Swapping residues in a minibinder against an HTH arsR-type domain-containing protein

Target, from Pseudomonadota: MTSDNPFDHNGIDDVIHGRLRLGIMAYLTSVNPAVFGELKDKVGATDGNLSTHLRKLEEAGYVRIEKRFVGKRPQTRVFLTEEGRAGWLAWLDRMQALMRAAE

Starting binder: NRRIIRLLKRIFKRFYPMFVELKKNADKMSPEEYGELRMPLVLAMSATLDLFLAVLNGGGDDDDDFDDDDDDD

In silico complex, binder last:
């Protein structure tokens, strides 16, 4: 009862369940890796806002950030980790379970 | 709060089949198109879940000992 309780917020991963971070994770499950500029455009973020949320995801182990040069131009790529993919699937499962139980 | 919970369930019922249908058609689009189209659906379902949980929890740190609603007659 407790772990399936609709009142139990502990079943939802707060790192993933942020509005912007959720968009980032959702996109990366389809496009992995993604270039920073592409992510910024798709989620509708500023550079600083995206960077802040990517660091939060990286600290949780859900993404890996690679900075490199393509010729003389810097490029930042974002990879979804295995932990990130597993966390995403767990988040989806818990969301669906909560809404189905409420039916 | 029963009325609000029923409304939120109805809202979820509109978005979830769209999410399922998009997945059925994932093979007919590029990974970028699939990612771009599923993202707003995921956000809509998440926003509905956030509101659902807020209603269930009384909107945060309320003194939730009030079960004494006289809704009727």

Every structure and every change in binding described here was predicted, and none was measured.

Step 1. With E32R, M39I and L49V together, predicted affinity increased greatly. The starting binder had no reliable placement, but now its second helix rested against the target. I39 nestled among target G23, Y27 and K42, V49 met target M95 and M99, and R32 grazed target Y27, V31 and E38. Branched hydrophobic side chains plausibly suited those surfaces, though no single swap could be credited. This became the parent sequence.

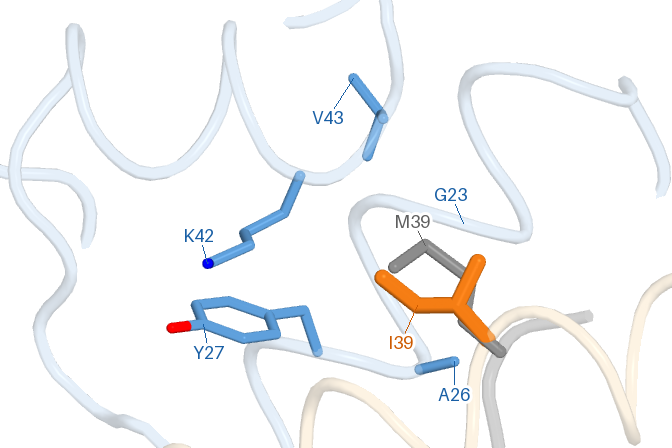
M39I beside target G23, A26, Y27, K42 and V43, with the old side chain gray, the new one orange and the target's residues blue. Dashes in these pictures mark polar contacts in a single prediction; the text counts only contacts that most of the models share.

Step 2. S46G left predicted binding essentially unchanged. The serine in the second helix had leaned on target W91, while glycine only brushed H17, L22 and W91. The hydroxyl seemed dispensable, but the parent sequence stayed.

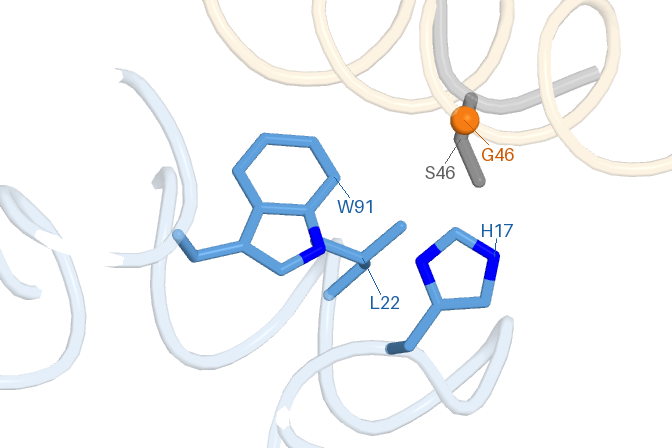
S46G with target H17, L22 and W91.

Step 3. After R2A and D50Q, computed binding went down sharply. Neither residue at binder position 2 held a lasting contact. D50, in the second helix, had lain against target H17 and hydrogen-bonded to it, whereas the longer, neutral glutamine hardly engaged it. That loss was the likelier cause, and both swaps were dropped.

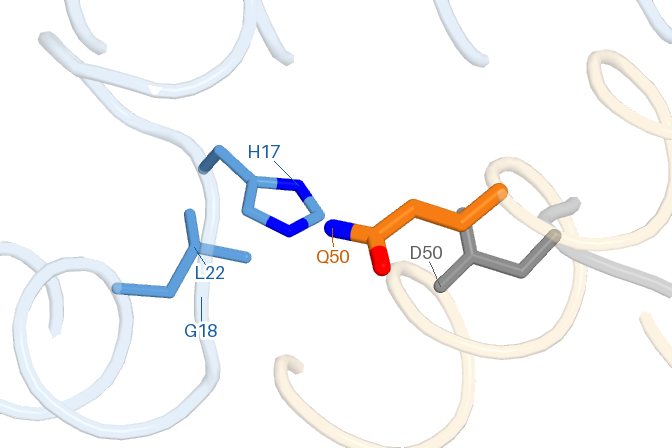
D50Q with target H17, G18 and L22.

Step 4. For Y34Q and T48S, the predicted effect was negative. Glutamine gave up most of the tyrosine's contact with target S30, and serine lost a faint touch on target M99. Binder R38 gained a hydrogen bond to target S30, but binder P31 lost its backbone bond there. Thinner packing may have been the cost, and neither swap was kept.

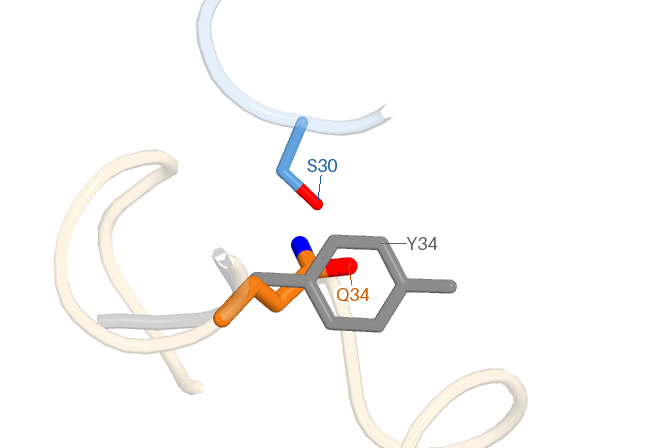
Y34Q with target S30.

Step 5. R38N and F52Y made predicted binding stronger. N38, in the second helix, kept the arginine's hydrogen bond to target T29 and added one to the backbone of A26, as a short amide is well shaped to do. Y52 lay against target M99 as phenylalanine had, and binder P31 settled onto target S30. The two swaps entered the parent sequence, their separate shares unknown.

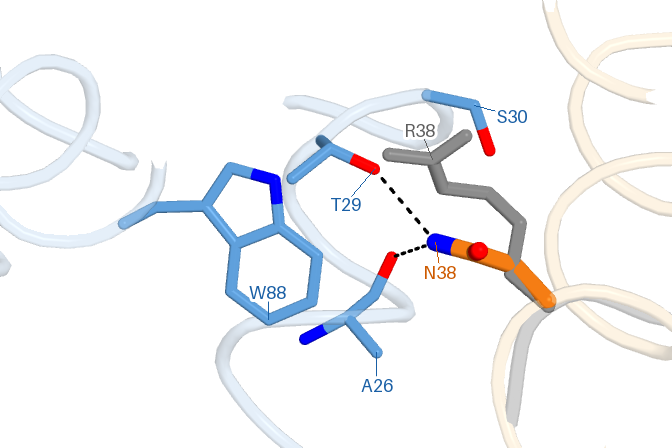
R38N with target A26, T29, S30 and W88.

Step 6. L8Q, R32F and F66Y brought a large decrease in predicted affinity. Binder R32 had by now formed a salt bridge with target E38, and phenylalanine could offer only packing against V31 and E38. Position 8 still skimmed target M99, and loop position 66 had no stable contact. The lost charge pair was the obvious suspect, and all three swaps were discarded.

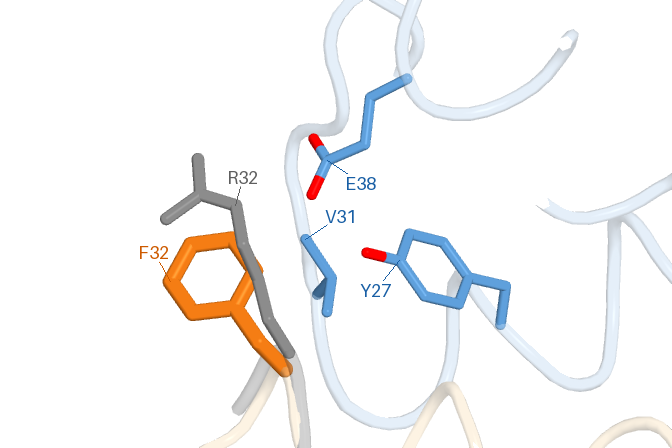
R32F with target Y27, V31 and E38.

Step 7. With F19Y alone, computed binding went up. Both rings, on the binder's first helix, rested against target L92, so the contacts did not explain the gain. The swap joined the parent sequence.

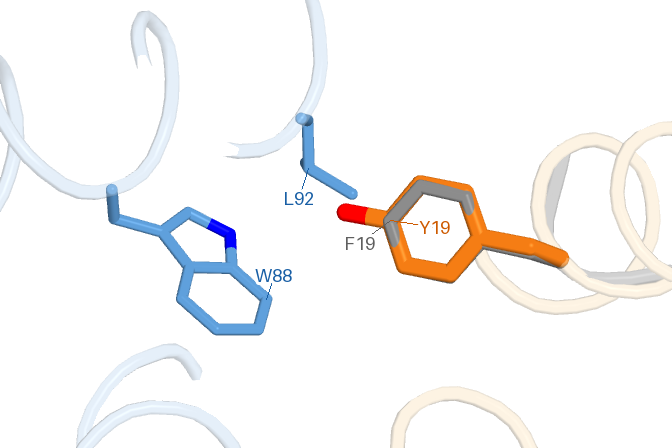
F19Y with target W88 and L92.

Step 8. Predicted binding was weaker with Y16Q and S46G. Q16, in the first helix, still met target Q96, while G46 again loosened the contact with target W91. Since S46G had been harmless in an earlier parent sequence, suspicion fell on losing the broad aromatic ring. Neither swap was retained.

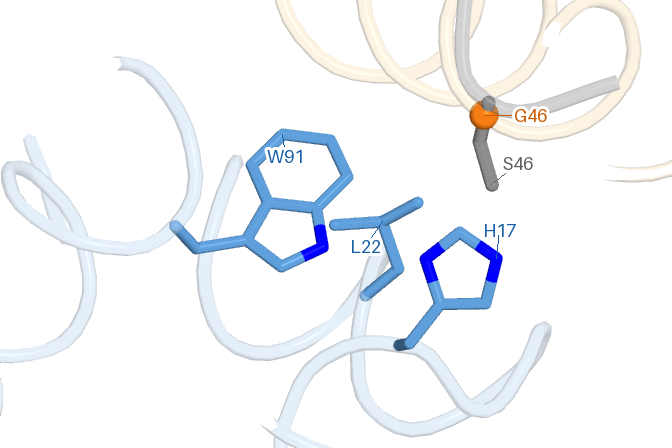
S46G with target H17, L22 and W91.

Step 9. Combining L7M, Y16Q and L43V decreased predicted affinity. Position 7 stayed off the target, Q16 now hardly reached target Q96, and the shorter V43 only grazed target R19 and L22, where leucine had sat firmly against L22. Binder V42 also left target A26. A new hydrogen bond from binder S46 to target H17 apparently could not compensate, and the parent sequence stood.

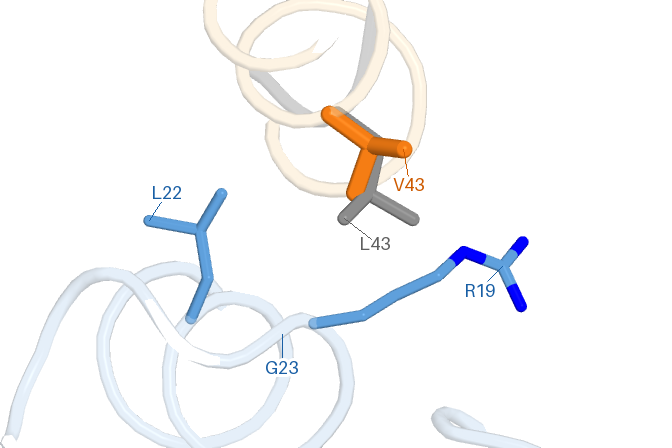
L43V with target R19, L22 and G23.

Step 10. The predicted effect of K23H and L53F was strongly negative. H23 lost the lysine's light touch on target L89, and F53 lay against target L98, whereas leucine had brushed N10 and I12. Again binder S46 bonded to target H17 while binder V42 left target A26. The bulkier ring may have shifted the second helix, and the pair was set aside.

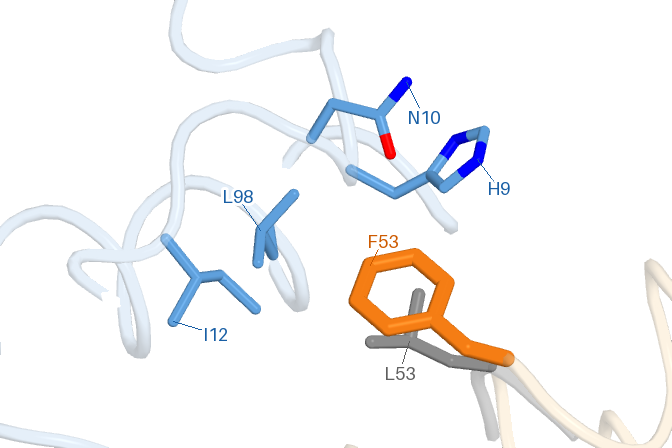
L53F with target H9, N10, I12 and L98.

Step 11. With L8I, I39L and D50S, computed binding went down steeply. I8 skimmed target M99 as before, S50 kept a hydrogen bond to target H17 but not the packing, and binder V49 gained contact with that histidine. L39 lost target Y27, and binder N38 lost both its hydrogen bonds. Isoleucine's shape may have helped seat this stretch of helix, though the missing aspartate could also have mattered. None was kept.

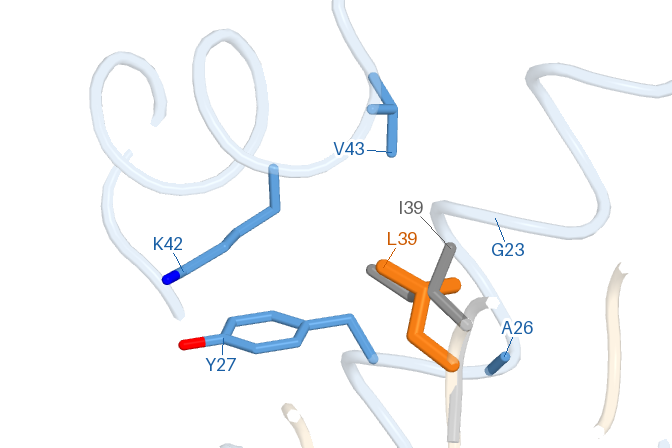
I39L with target G23, A26, Y27, K42 and V43.

Step 12. Y16L and D50L left predicted binding much weaker. The leucines still touched target Q96 and H17 respectively, but L50 could not hydrogen-bond to the histidine, and binder V42 and L43 both came away from target L22. Hydrophobic contact seemed a poor substitute here, and both swaps were rejected.

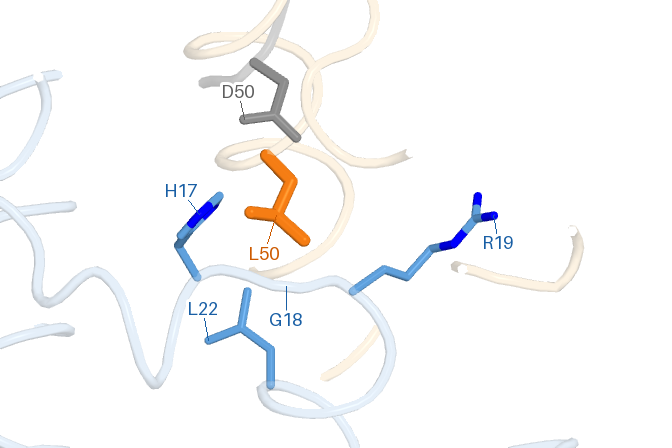
D50L with target H17, G18, R19 and L22.

Step 13. The predicted effect of S30T was neutral. This binder loop position made no lasting target contact with either side chain, which probably explained its tolerance. The parent sequence kept serine.

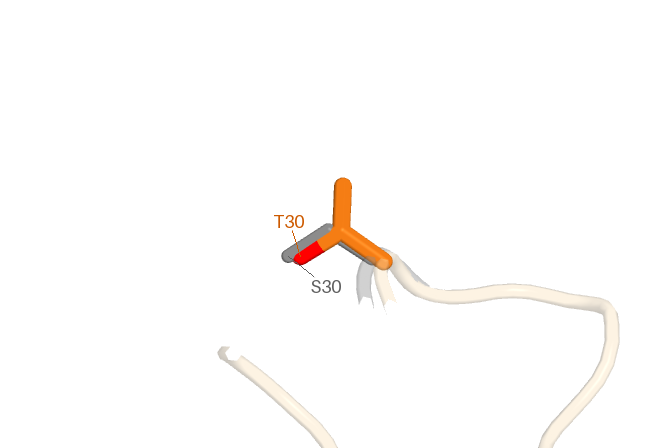
S30T, with no target residue close enough to be drawn.

Step 14. L41T decreased predicted affinity. Neither residue engaged the target steadily, yet the neighboring binder V42 lost its contact with target A26. Threonine is more polar and less suited to helices than leucine, so it may have unsettled the second helix. Leucine stayed.

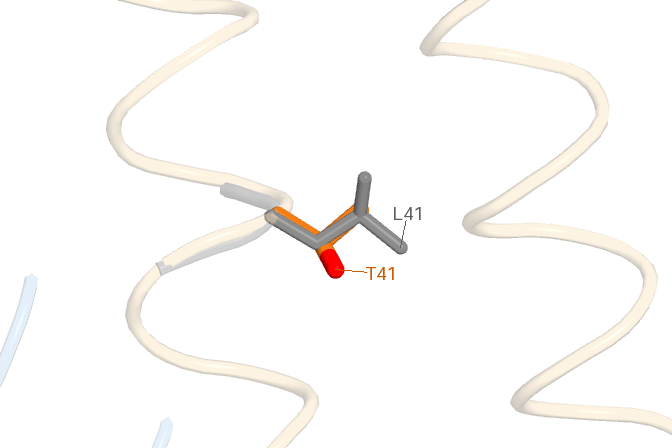
L41T, with no target residue near enough to be shown.

Step 15. When R32F was made alone, computed binding went down. The salt bridge to target E38 vanished, the ring lay against target K42, and binder P31 lost its backbone hydrogen bond to target S30. This supported a role for the positive charge at the start of the second helix, and arginine remained.

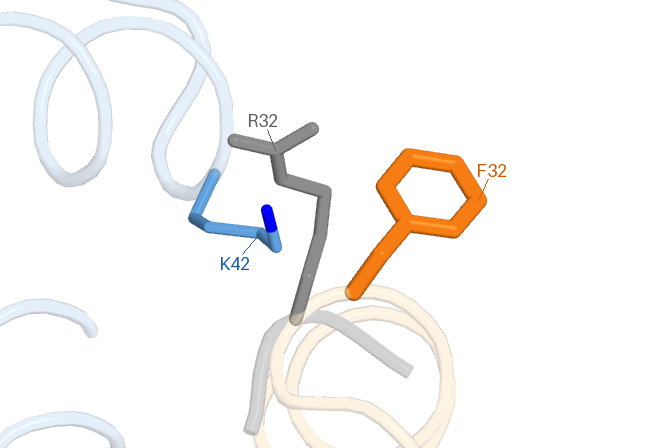
R32F with target K42, the old binder laid onto the new pose.

Step 16. K9M, Y16R and L43M had a large negative predicted effect. Position 9 moved from target M99 to A102, and position 43 from target L22 to R19. R16 sat near target R100, where like charges would repel. Binder F12 and V42 lost target Q96 and A26 respectively, although binder S46 bonded to target H17. Blame could not be apportioned, and nothing was carried forward.

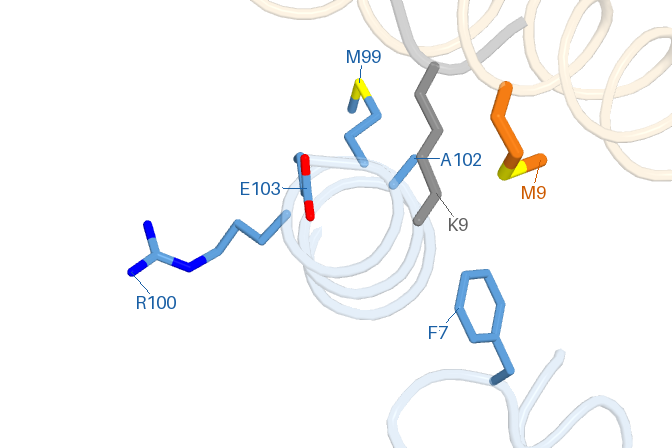
K9M with target F7, M99, R100, A102 and E103.

Step 17. Y16T by itself made predicted binding weaker. Threonine no longer held target Q96, and the first helix's contacts rearranged: binder K9 left target M99, F15 took it up, and F12 traded target M95 and Q96 for A102. Binder S46 again bonded to target H17. The tyrosine seemed to keep this helix in place, and it was retained.

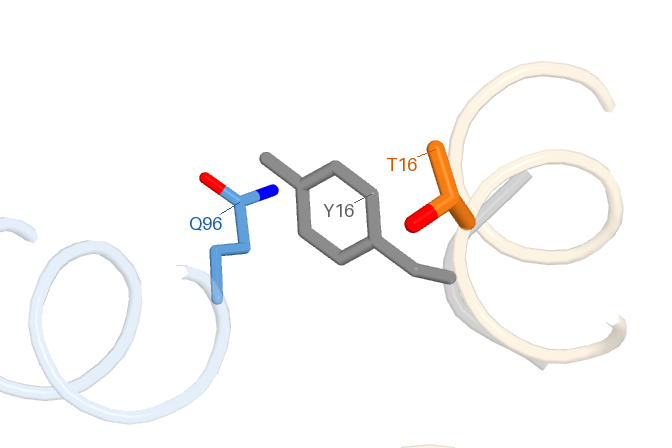
Y16T with target Q96.

Step 18. With S46N, predicted affinity decreased sharply. Asparagine kept the contact with target W91, added L22 and hydrogen-bonded to H17, so the contacts alone did not explain the loss. Given that glycine had been tolerated, the site may have lacked room for a larger polar group. The swap was dropped.

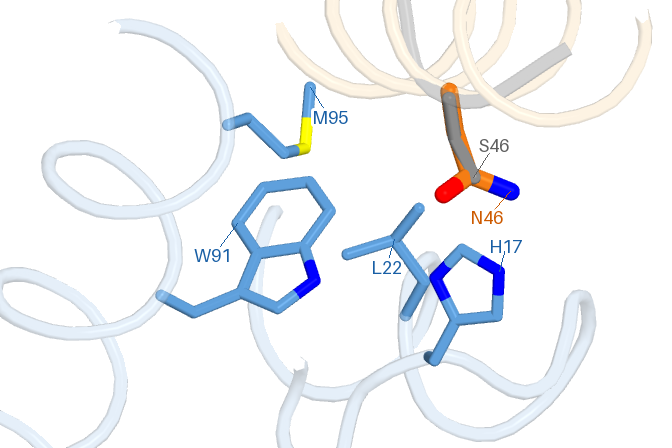
S46N with target H17, L22, W91 and M95.

The best design was the parent sequence from step 7, carrying F19Y, E32R, R38N, M39I, L49V and F52Y. Its interface was confidently modelled, and its predicted binding was far stronger than at the start.

Final binder: NRRIIRLLKRIFKRFYPMYVELKKNADKMSPREYGELNIPLVLAMSATVDLYLAVLNGGGDDDDDFDDDDDDD

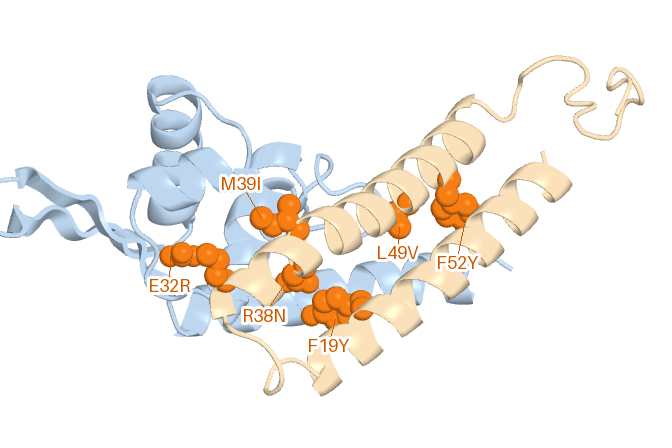
The final complex, with the target pale blue, the binder pale orange and side chains that differ from the start as orange spheres.

So what did this target want? The predictions favored aromatic side chains along the binder's first helix, with F12, Y16 and Y19 covering the target from L92 to M99. On the second helix they favored hydrophobic I39 against target G23 and Y27, V42 and L43 around target L22, and V49 and Y52 on target M99, with a small residue at 46 beside target W91.

Polar contacts completed the modelled interface. Binder R32 and E36 paired with target E38 and K42, N38 bonded to target A26 and T29, and D50 to target H17, while the backbone at P31 and G35 held target S30, with Y34 alongside.

The predictions argued against removing the charge at 32, giving up tyrosine at 16, enlarging 46 or putting threonine at 41. Replacing D50 or L43 also fared badly, though only ever alongside other swaps. An extra hydrogen bond did not ensure stronger predicted binding, especially when packing elsewhere was lost.